Q: The starting design is a nanobody against large ribosomal subunit protein uL29 from Acidobacteriota.

Target: MKKREEVDKLREMSDEEMREETGRLKESLFRLNFKLALGETDAVKTIRREKKTLARIQTMLNERRREQST

Starting design: EVQLLESGGGEVQPGGSLRLSCAASGFTISTSVMSWYRQAPGKQREWVSTISASGSTRYAESVKGRFTISRDNAKNTLYLQMSSLRAEDTAVYYCAKAELLLQILLGGPPDYWGQGTLVTVKP

Computed backbone of the complex, before any changes:
């Protein structure tokens, strides 16, 4: 999945949607890390992807806060 | 156990209207990302509309202005109000649930599907 496509789709999301997505990603990551600790190694790829998405969301929320400052 | 049960399909003339319903059980619809998809004969299943957990709505360009997604949280039911129906809207319509909005926006599959309900727009 291309970084530009994900960033473009994230920009369509409101701040409220991004915050909700952050919470859902954190819950998903918690469950996946638990599965990995139990030996389900096929979770590794999904964990990496979700960590990346979460980081992008945080970066975009920070950019929006800066844009609100004069 | 997550279950999705669509209803409201049927035959309608061009320009007509239908309201599809999707009764959800095993989860709370108001805290989920809910979508409608459709699959015309011989074609791939395509995205139609999504309502996010926060209540924001999105539509495929082909249905904008004609279809309205909504939900009734008290009945735990998702709706698709279809109007100005055309022959190309003929398809099996599926209710779907996903955990993440971005999953749907990037074209990924939802986590759960209903069984589908047939809508036929007669020429």
């Amino acid at each position: 999945m291309k970084k530009r496509e994900e960033v473009d789709k994230l920009r369509e999301m409101s701040d409220e949607e991004m915050r909700e997505e952050t919470g859902r990603l954190k819950e998903s990551l918690f469950r996946l890390n638990f599965k990995l600790a139990l030996g389900e190694t096929d979770a590794v790829k999904t964990i990496r992807r979700e960590k990346k998405t979460l980081a992008r969301i945080q970066t975009m929320l920070n950019e929006r806060r800066r844009e609100q400052s004069t | 156990e997550v279950q999705l049960l669509e209803s409201g399909g049927g035959e309608v003339q061009p320009g007509g209207s239908l309201r599809l319903s999707c009764a959800a059980s095993g989860f709370t619809i108001s805290t989920s990302v809910m979508s409608w998809y459709r699959q015309a004969p011989g074609k791939q299943r395509e995205w139609v509309s999504t309502i996010s957990a926060s209540g924001s709505t999105r539509y495929a360009e082909s249905v904008k202005g004609r279809f309205t997604i909504s939900r009734d949280n008290a009945k735990n039911t998702l709706y698709l109000q279809m109007s100005s129906l055309r022959a190309e809207d003929t398809a099996v319509y599926y209710c779907a649930k996903a955990e993440l909005l971005l999953q749907i926006l990037l074209g990924g599959p939802p986590d759960y599907w209903g069984q589908g309900t047939l809508v036929t727009v007669k020429p």

How does it sit?

A: All structures and binding changes here are computed predictions, not observations. Numbering runs sequentially along each chain, not by an antibody scheme.

The binder lies against a mostly helical, glutamate-rich surface. In its CDR3 loop, Leu100 rests on the target's Glu21, Arg24 and Leu25, Leu101 on Met13 and Glu17, Leu102 on Glu6 and Leu10, Leu105 on Lys9 and Met13, and Leu106 on Glu5, Glu6 and Lys9. Salt bridges join binder Arg58, in CDR2, to target Glu17, and binder Glu99 to target Arg31.

Q: Would you expect L100I with L101Y to loosen this binder's hold?

A: Yes, the predicted hold is much looser. Both CDR3 leucines fit against the target, and the backbone of Leu101 hydrogen-bonds to target Glu21. Different branching or a bulky ring may spoil that fit, but the variant has no reliable pose to check.

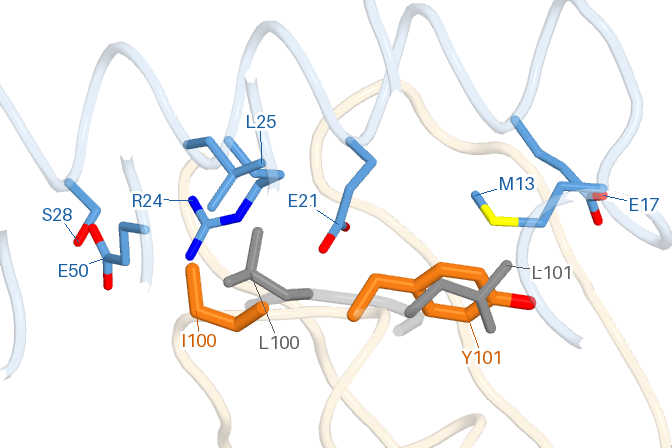
L100I and L101Y near target Met13, Glu21 and Leu25, with old side chains gray, new ones orange and target residues blue. The close-ups each come from a single predicted structure, whose polar contacts are dashed; only those that persist from model to model count as bonds in the text.

Q: Is the variant with L100Y and L106N worth pursuing for binding?

A: No, it is predicted to bind far worse. Asparagine is a polar replacement for a leucine lying along target Glu5, Glu6 and Lys9, while tyrosine adds bulk near target Leu25. The new contacts are uncertain, and either change could be responsible.

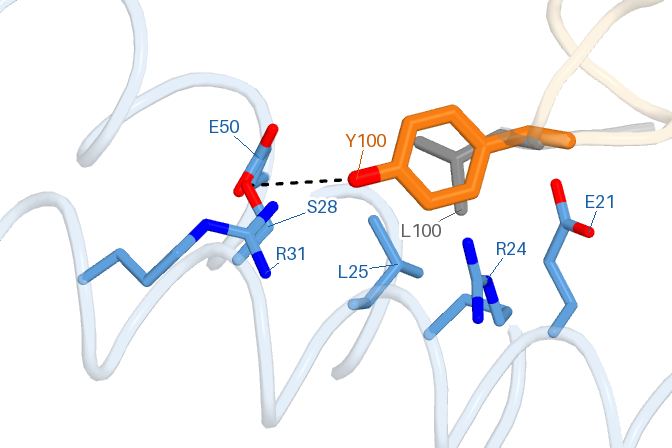
L100Y beside target Glu21, Arg24 and Leu25.

Q: Say whether L101I with L106P hurts or helps binding.

A: It hurts, in the prediction. Isoleucine may fit target Met13 and Glu17 less well than leucine does, and proline may restrict the CDR3 backbone near target Lys9. Both are inferences, since the variant cannot be placed with confidence.

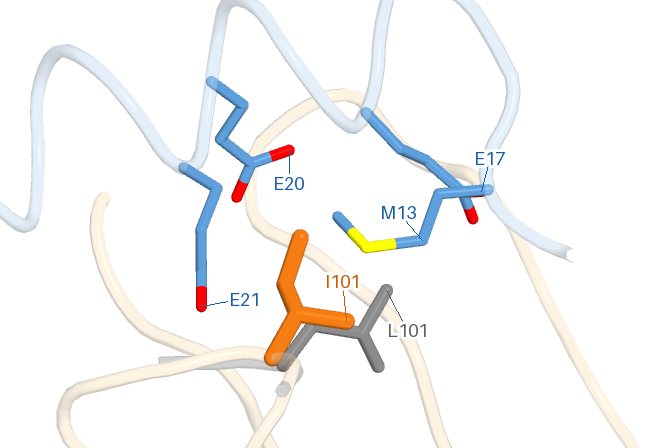
L101I beside target Met13, Glu17 and Glu21.

Q: Would you expect R58N with E99R to loosen the hold?

A: Yes, the modelled hold loosens greatly. Asparagine lacks the charge that pairs with target Glu17, and binder Arg99 would put a positive charge beside target Arg31. Losing both salt bridges plausibly outweighs relieving the repulsion between binder Glu99 and target Glu27, though no dependable pose emerges.

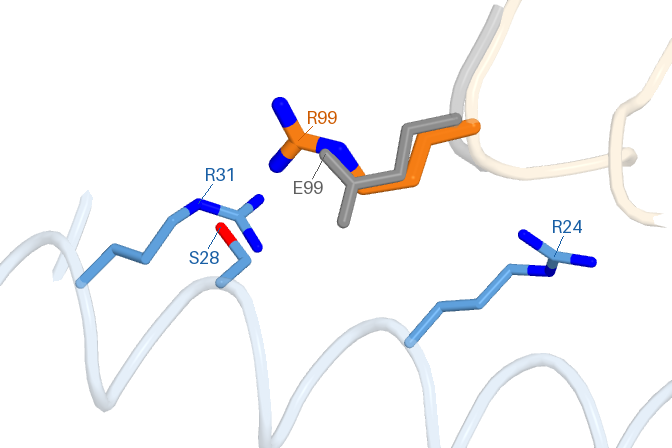
E99R laid onto the earlier design's pose, near target Arg24, Ser28 and Arg31.

Q: Is S54R with L106E worth pursuing?

A: No, its computed binding is worse. The small Ser54 of CDR2 touches target Glu16, where arginine might seem attractive. However, glutamate at binder position 106 would face the target's acidic Glu5 and Glu6. Repulsion or crowding could explain the result, but the arrangement is unresolved.

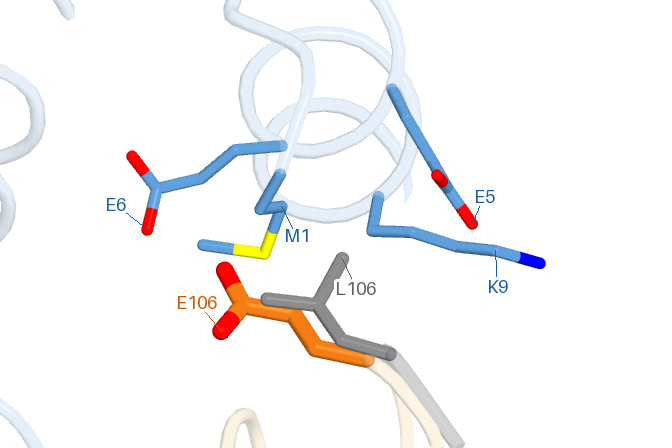
L106E overlaid on the earlier pose, near target Glu5, Glu6 and Lys9.

Q: Does S56N with R58N hurt or help?

A: It hurts predicted binding badly. Both original CDR2 residues engage target Glu17, and Arg58 also hydrogen-bonds to the backbone of target Glu12. Two neutral asparagines may lack the necessary reach and charge, although this step gives no trustworthy pose and isolates neither change.

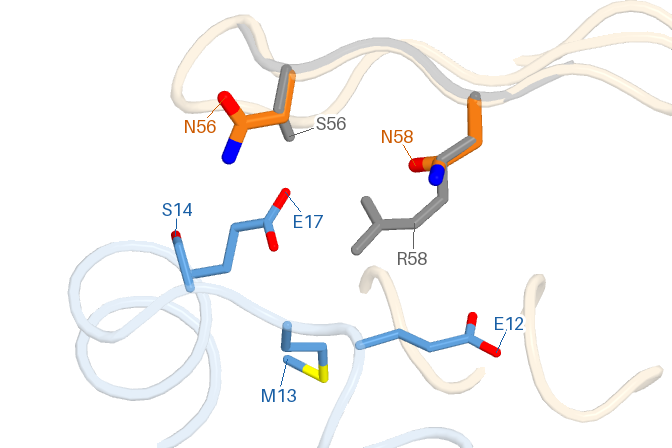
S56N and R58N overlaid on the earlier pose, near target Glu12, Ser14 and Glu17.

Q: Would S54R with R58K loosen the hold?

A: Yes, it is expected to loosen. Lysine keeps the charge facing target Glu17 but lacks arginine's broad hydrogen-bonding head, and binder Arg54 needs more room beside target Glu16. With the placement uncertain, either could matter.

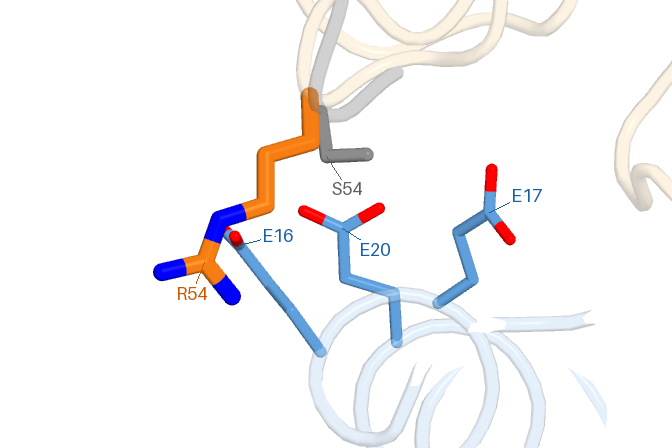
S54R overlaid on the earlier pose, near target Glu16, Glu17 and Glu20.

Q: Is S54G with L105K worth pursuing for binding?

A: No, it is modelled as binding worse. Glycine removes the side chain near target Glu16, and lysine replaces a leucine resting on target Lys9 and Met13. Two neighbouring lysines may repel, though there is no firm pose to show it.

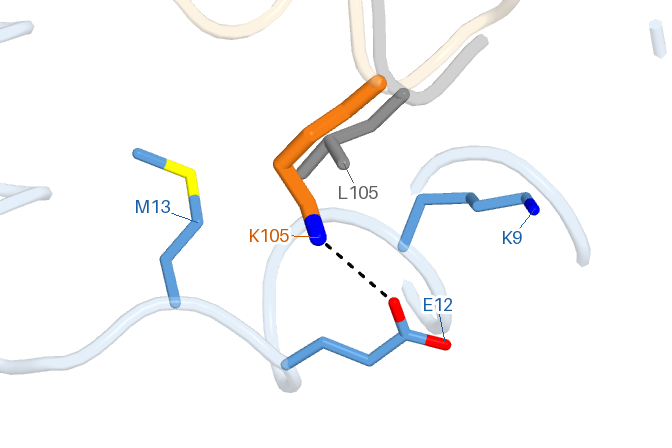
L105K beside target Lys9, Glu12 and Met13.

Q: Say whether R58V with L101N hurts or helps.

A: It hurts severely in the prediction, leaving the binder's position unclear. Valine cannot form a salt bridge with target Glu17, and asparagine offers target Met13 less hydrophobic surface than leucine. CDR2 and CDR3 may both lose support.

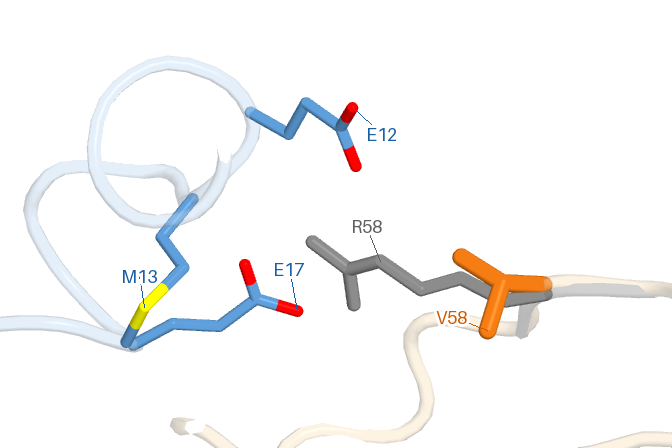
R58V overlaid on the earlier pose, near target Glu12, Met13 and Glu17.

Q: Would you expect L100Y with L106E to loosen the hold?

A: Yes, the computed hold is weaker, with no reliable new contacts. Glutamate again replaces a leucine near target Glu5 and Glu6. Every replacement of binder Leu106 so far fares poorly, but always alongside another change. The starting sequence remains the working design.

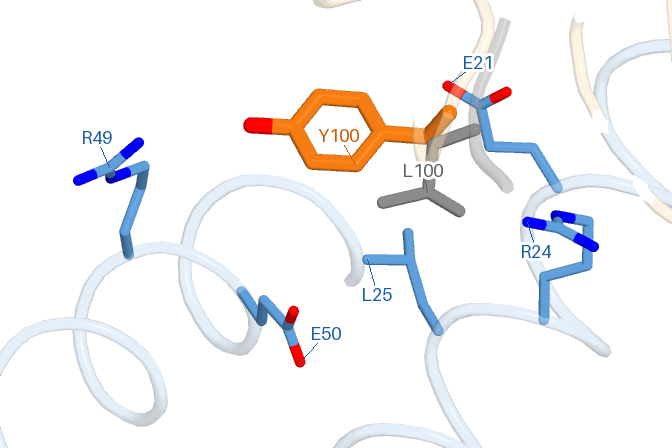
L100Y beside target Glu21, Arg24, Leu25 and Glu50.

Q: Is S56N alone worth pursuing?

A: Yes, it is predicted to bind better. Binder Ser56 hydrogen-bonds to target Glu17; the longer asparagine keeps that bond, lies against Glu17 and also bonds to target Ser14. Binder Ser52 gains a hydrogen bond and packing with Glu17 too. Elsewhere, binder Leu102 reaches target Lys9, while Leu106 leaves target Glu6.

The richer polar network probably explains the gain, and suggests that losing Arg58 is the trouble in the earlier asparagine pair. S56N enters the working design.

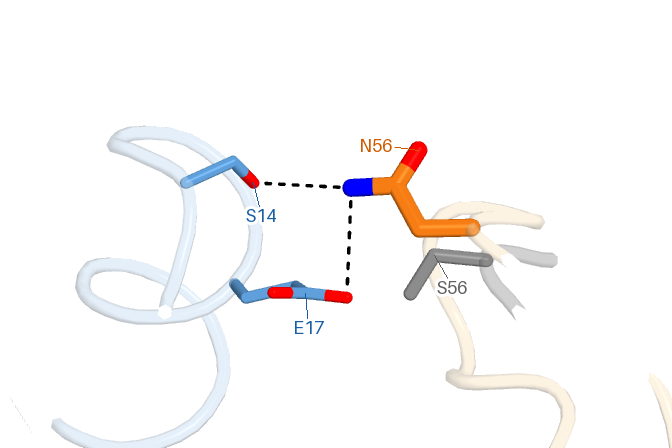
S56N beside target Ser14 and Glu17.

Q: Say whether L100H hurts or helps.

A: It hurts predicted binding greatly. Histidine still touches target Glu21, Arg24 and Leu25, but the backbone of binder Leu102 loses its hydrogen bond to Glu21. In this setting the ring may shift the loop unfavourably, even though binder Glu99 no longer sits near the like charge of target Glu27. The change is dropped.

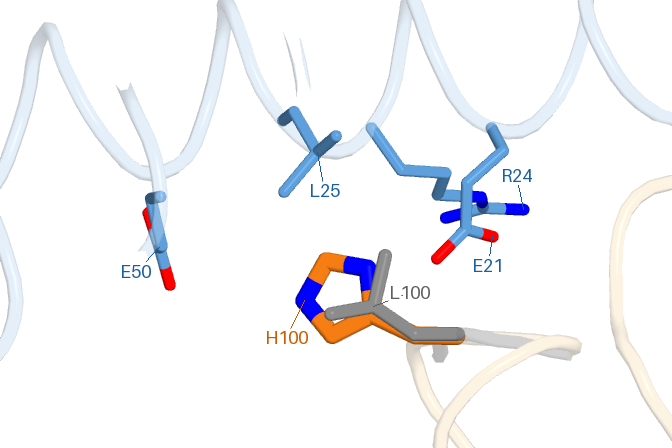
L100H beside target Glu21, Arg24 and Leu25.

Q: Would you expect L100Y with Q103S to loosen the hold?

A: No, the modelled hold tightens. Tyrosine covers the same target residues as leucine, Glu21, Arg24 and Leu25, perhaps more broadly. Neither glutamine nor serine at CDR3 position 103 makes lasting contact. Binder Glu99 loses both its salt bridge to target Arg31 and its unfavourable approach to target Glu27.

These contacts do not clearly explain the gain, and neither change earns sole credit. Both join S56N in the working design.

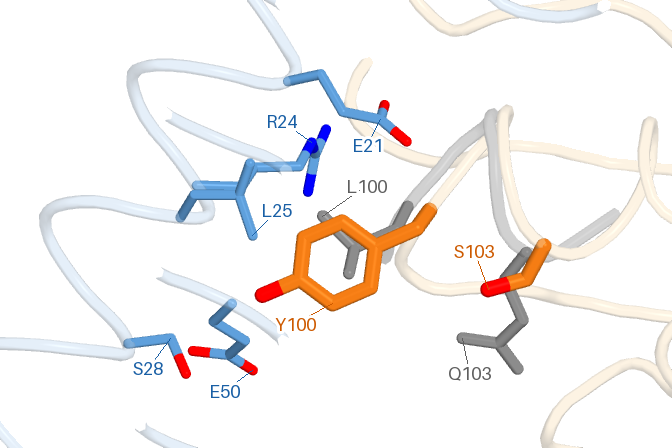
L100Y and Q103S with target Glu21, Arg24 and Leu25.

Q: Is the Y100H variant worth pursuing?

A: No, it is expected to bind worse. Histidine keeps tyrosine's packing partners and adds a hydrogen bond to target Glu21, while binder Glu99 gains a backbone hydrogen bond to target Arg24. Yet binder Leu102 again loses its backbone bond to Glu21, which may matter more than either addition. The working design keeps Tyr100.

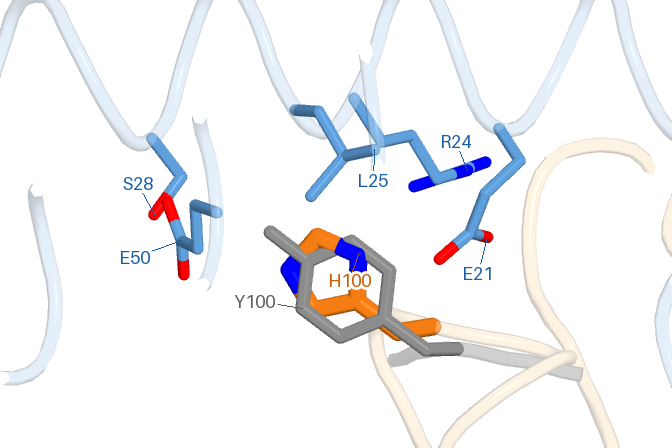
Y100H beside target Glu21, Arg24 and Leu25.

Q: Does L105D hurt or help?

A: It hurts computed binding sharply, and no convincing pose remains. This single change isolates binder Leu105, which lies on target Met13 and Lys9. Aspartate could in principle pair with the lysine, so the result suggests that hydrophobic cover matters more here than opposite charge. Leu105 stays.

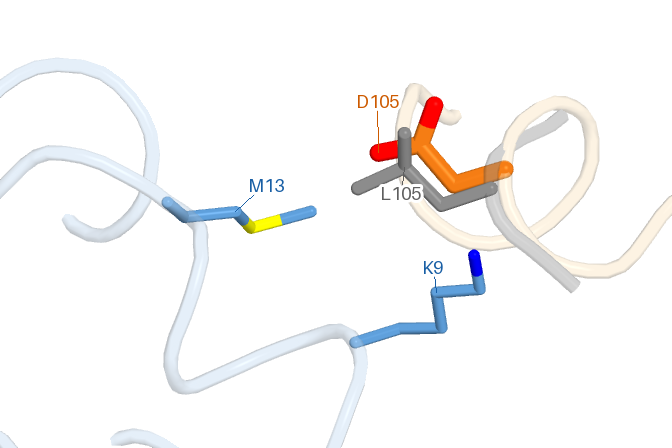
L105D beside target Lys9 and Met13.

Q: Would I29F, N56S and Y100H together loosen the hold?

A: No, the predicted hold tightens. Binder His100 gives up tyrosine's packing against target Glu21 and Arg24, keeps Leu25 and hydrogen-bonds to target Glu50. This time the backbone bond from binder Leu102 survives. The binder also gains packing from Val33 to target Arg24 and from Ala53 to target Glu20, and Glu99 recovers its bridge to target Arg31.

Meanwhile, binder Ser56 only grazes target Glu17, without asparagine's hydrogen bonds, and Ser52 loses its own bond there. Position 29 in CDR1 makes no steady contact before or after, though phenylalanine might reshape the loop from within. Since Y100H alone fares worse, its companions appear to alter its setting, but their roles cannot be separated. All three enter the working design.

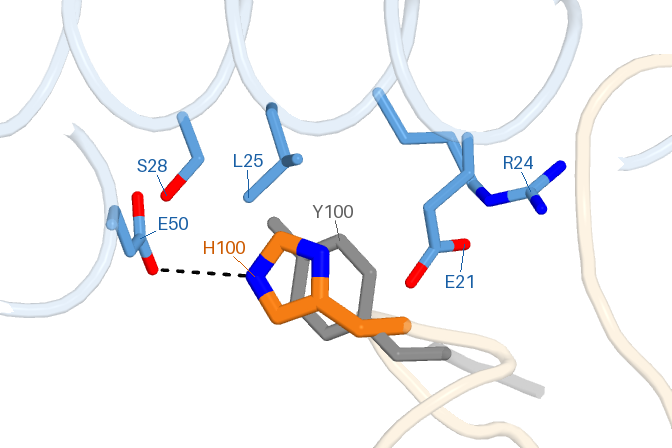
Y100H with target Glu21, Leu25 and Glu50.

Q: Is the variant with A53R, S54H and L105G worth pursuing?

A: No, it is predicted to bind far worse. In the working design, binder Ala53 rests on target Glu20, while Ser54 touches target Glu16 and hydrogen-bonds to Glu20. Larger residues may crowd that spot, and glycine strips away the side chain covering target Lys9 and Met13. The pose is too uncertain to divide the blame, and none of these changes is kept.

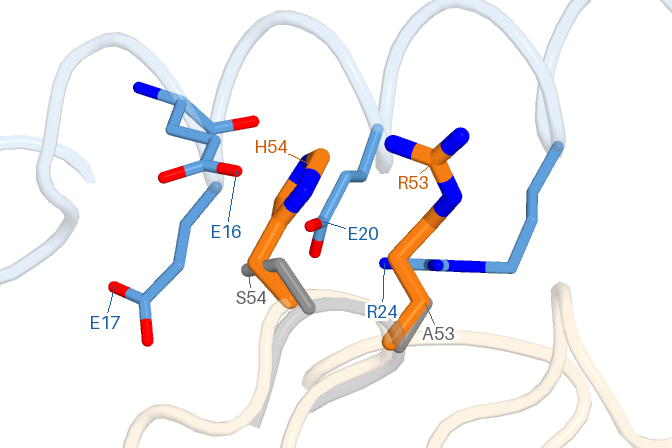
A53R and S54H overlaid on the earlier pose, near target Glu16, Glu17 and Glu20.

Q: Which design comes out best overall?

A: The one carrying I29F, L100H and Q103S relative to the start, with position 56 back to serine. Its predicted binding is far better than the starting design's, and its interface is modelled with moderate confidence.

Final design: EVQLLESGGGEVQPGGSLRLSCAASGFTFSTSVMSWYRQAPGKQREWVSTISASGSTRYAESVKGRFTISRDNAKNTLYLQMSSLRAEDTAVYYCAKAEHLLSILLGGPPDYWGQGTLVTVKP

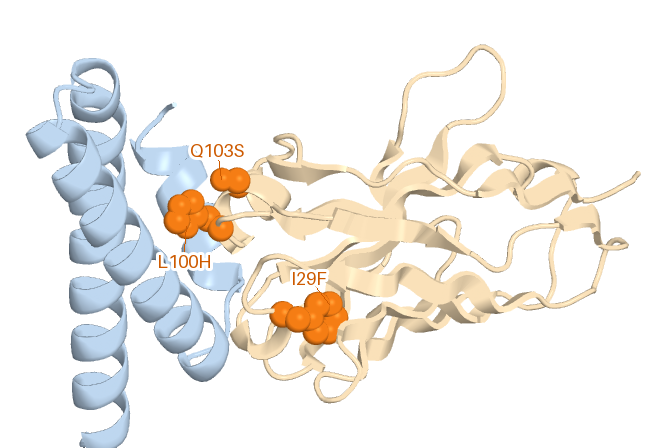
The whole final complex, with the target pale blue, the binder pale orange and side chains that differ from the start as orange spheres.

Q: What does this target want from a binder?

A: The predictions favor leucines at binder positions 101, 102, 105 and 106, covering target Leu10, Met13 and nearby charged side chains, with the clearest evidence for Leu105. They also favor keeping the backbone hydrogen bonds from Leu101 and Leu102 to target Glu21.

Around that patch, they favor binder Arg58 against target Glu17 and small residues at 53 and 54 beside target Glu16 and Glu20, though that evidence comes from combined changes. Asparagine at binder position 56 can help but is dispensable, and the salt bridge from Glu99 comes and goes among improved designs. Position 100 depends on its surroundings: tyrosine suits one combination, and histidine suits one where it reaches target Glu50 and spares the loop's backbone bonds.

The things to avoid, in these predictions, are charged or polar replacements for Leu101, Leu105 and Leu106, the loss of Arg58, and extra bulk at 53 and 54.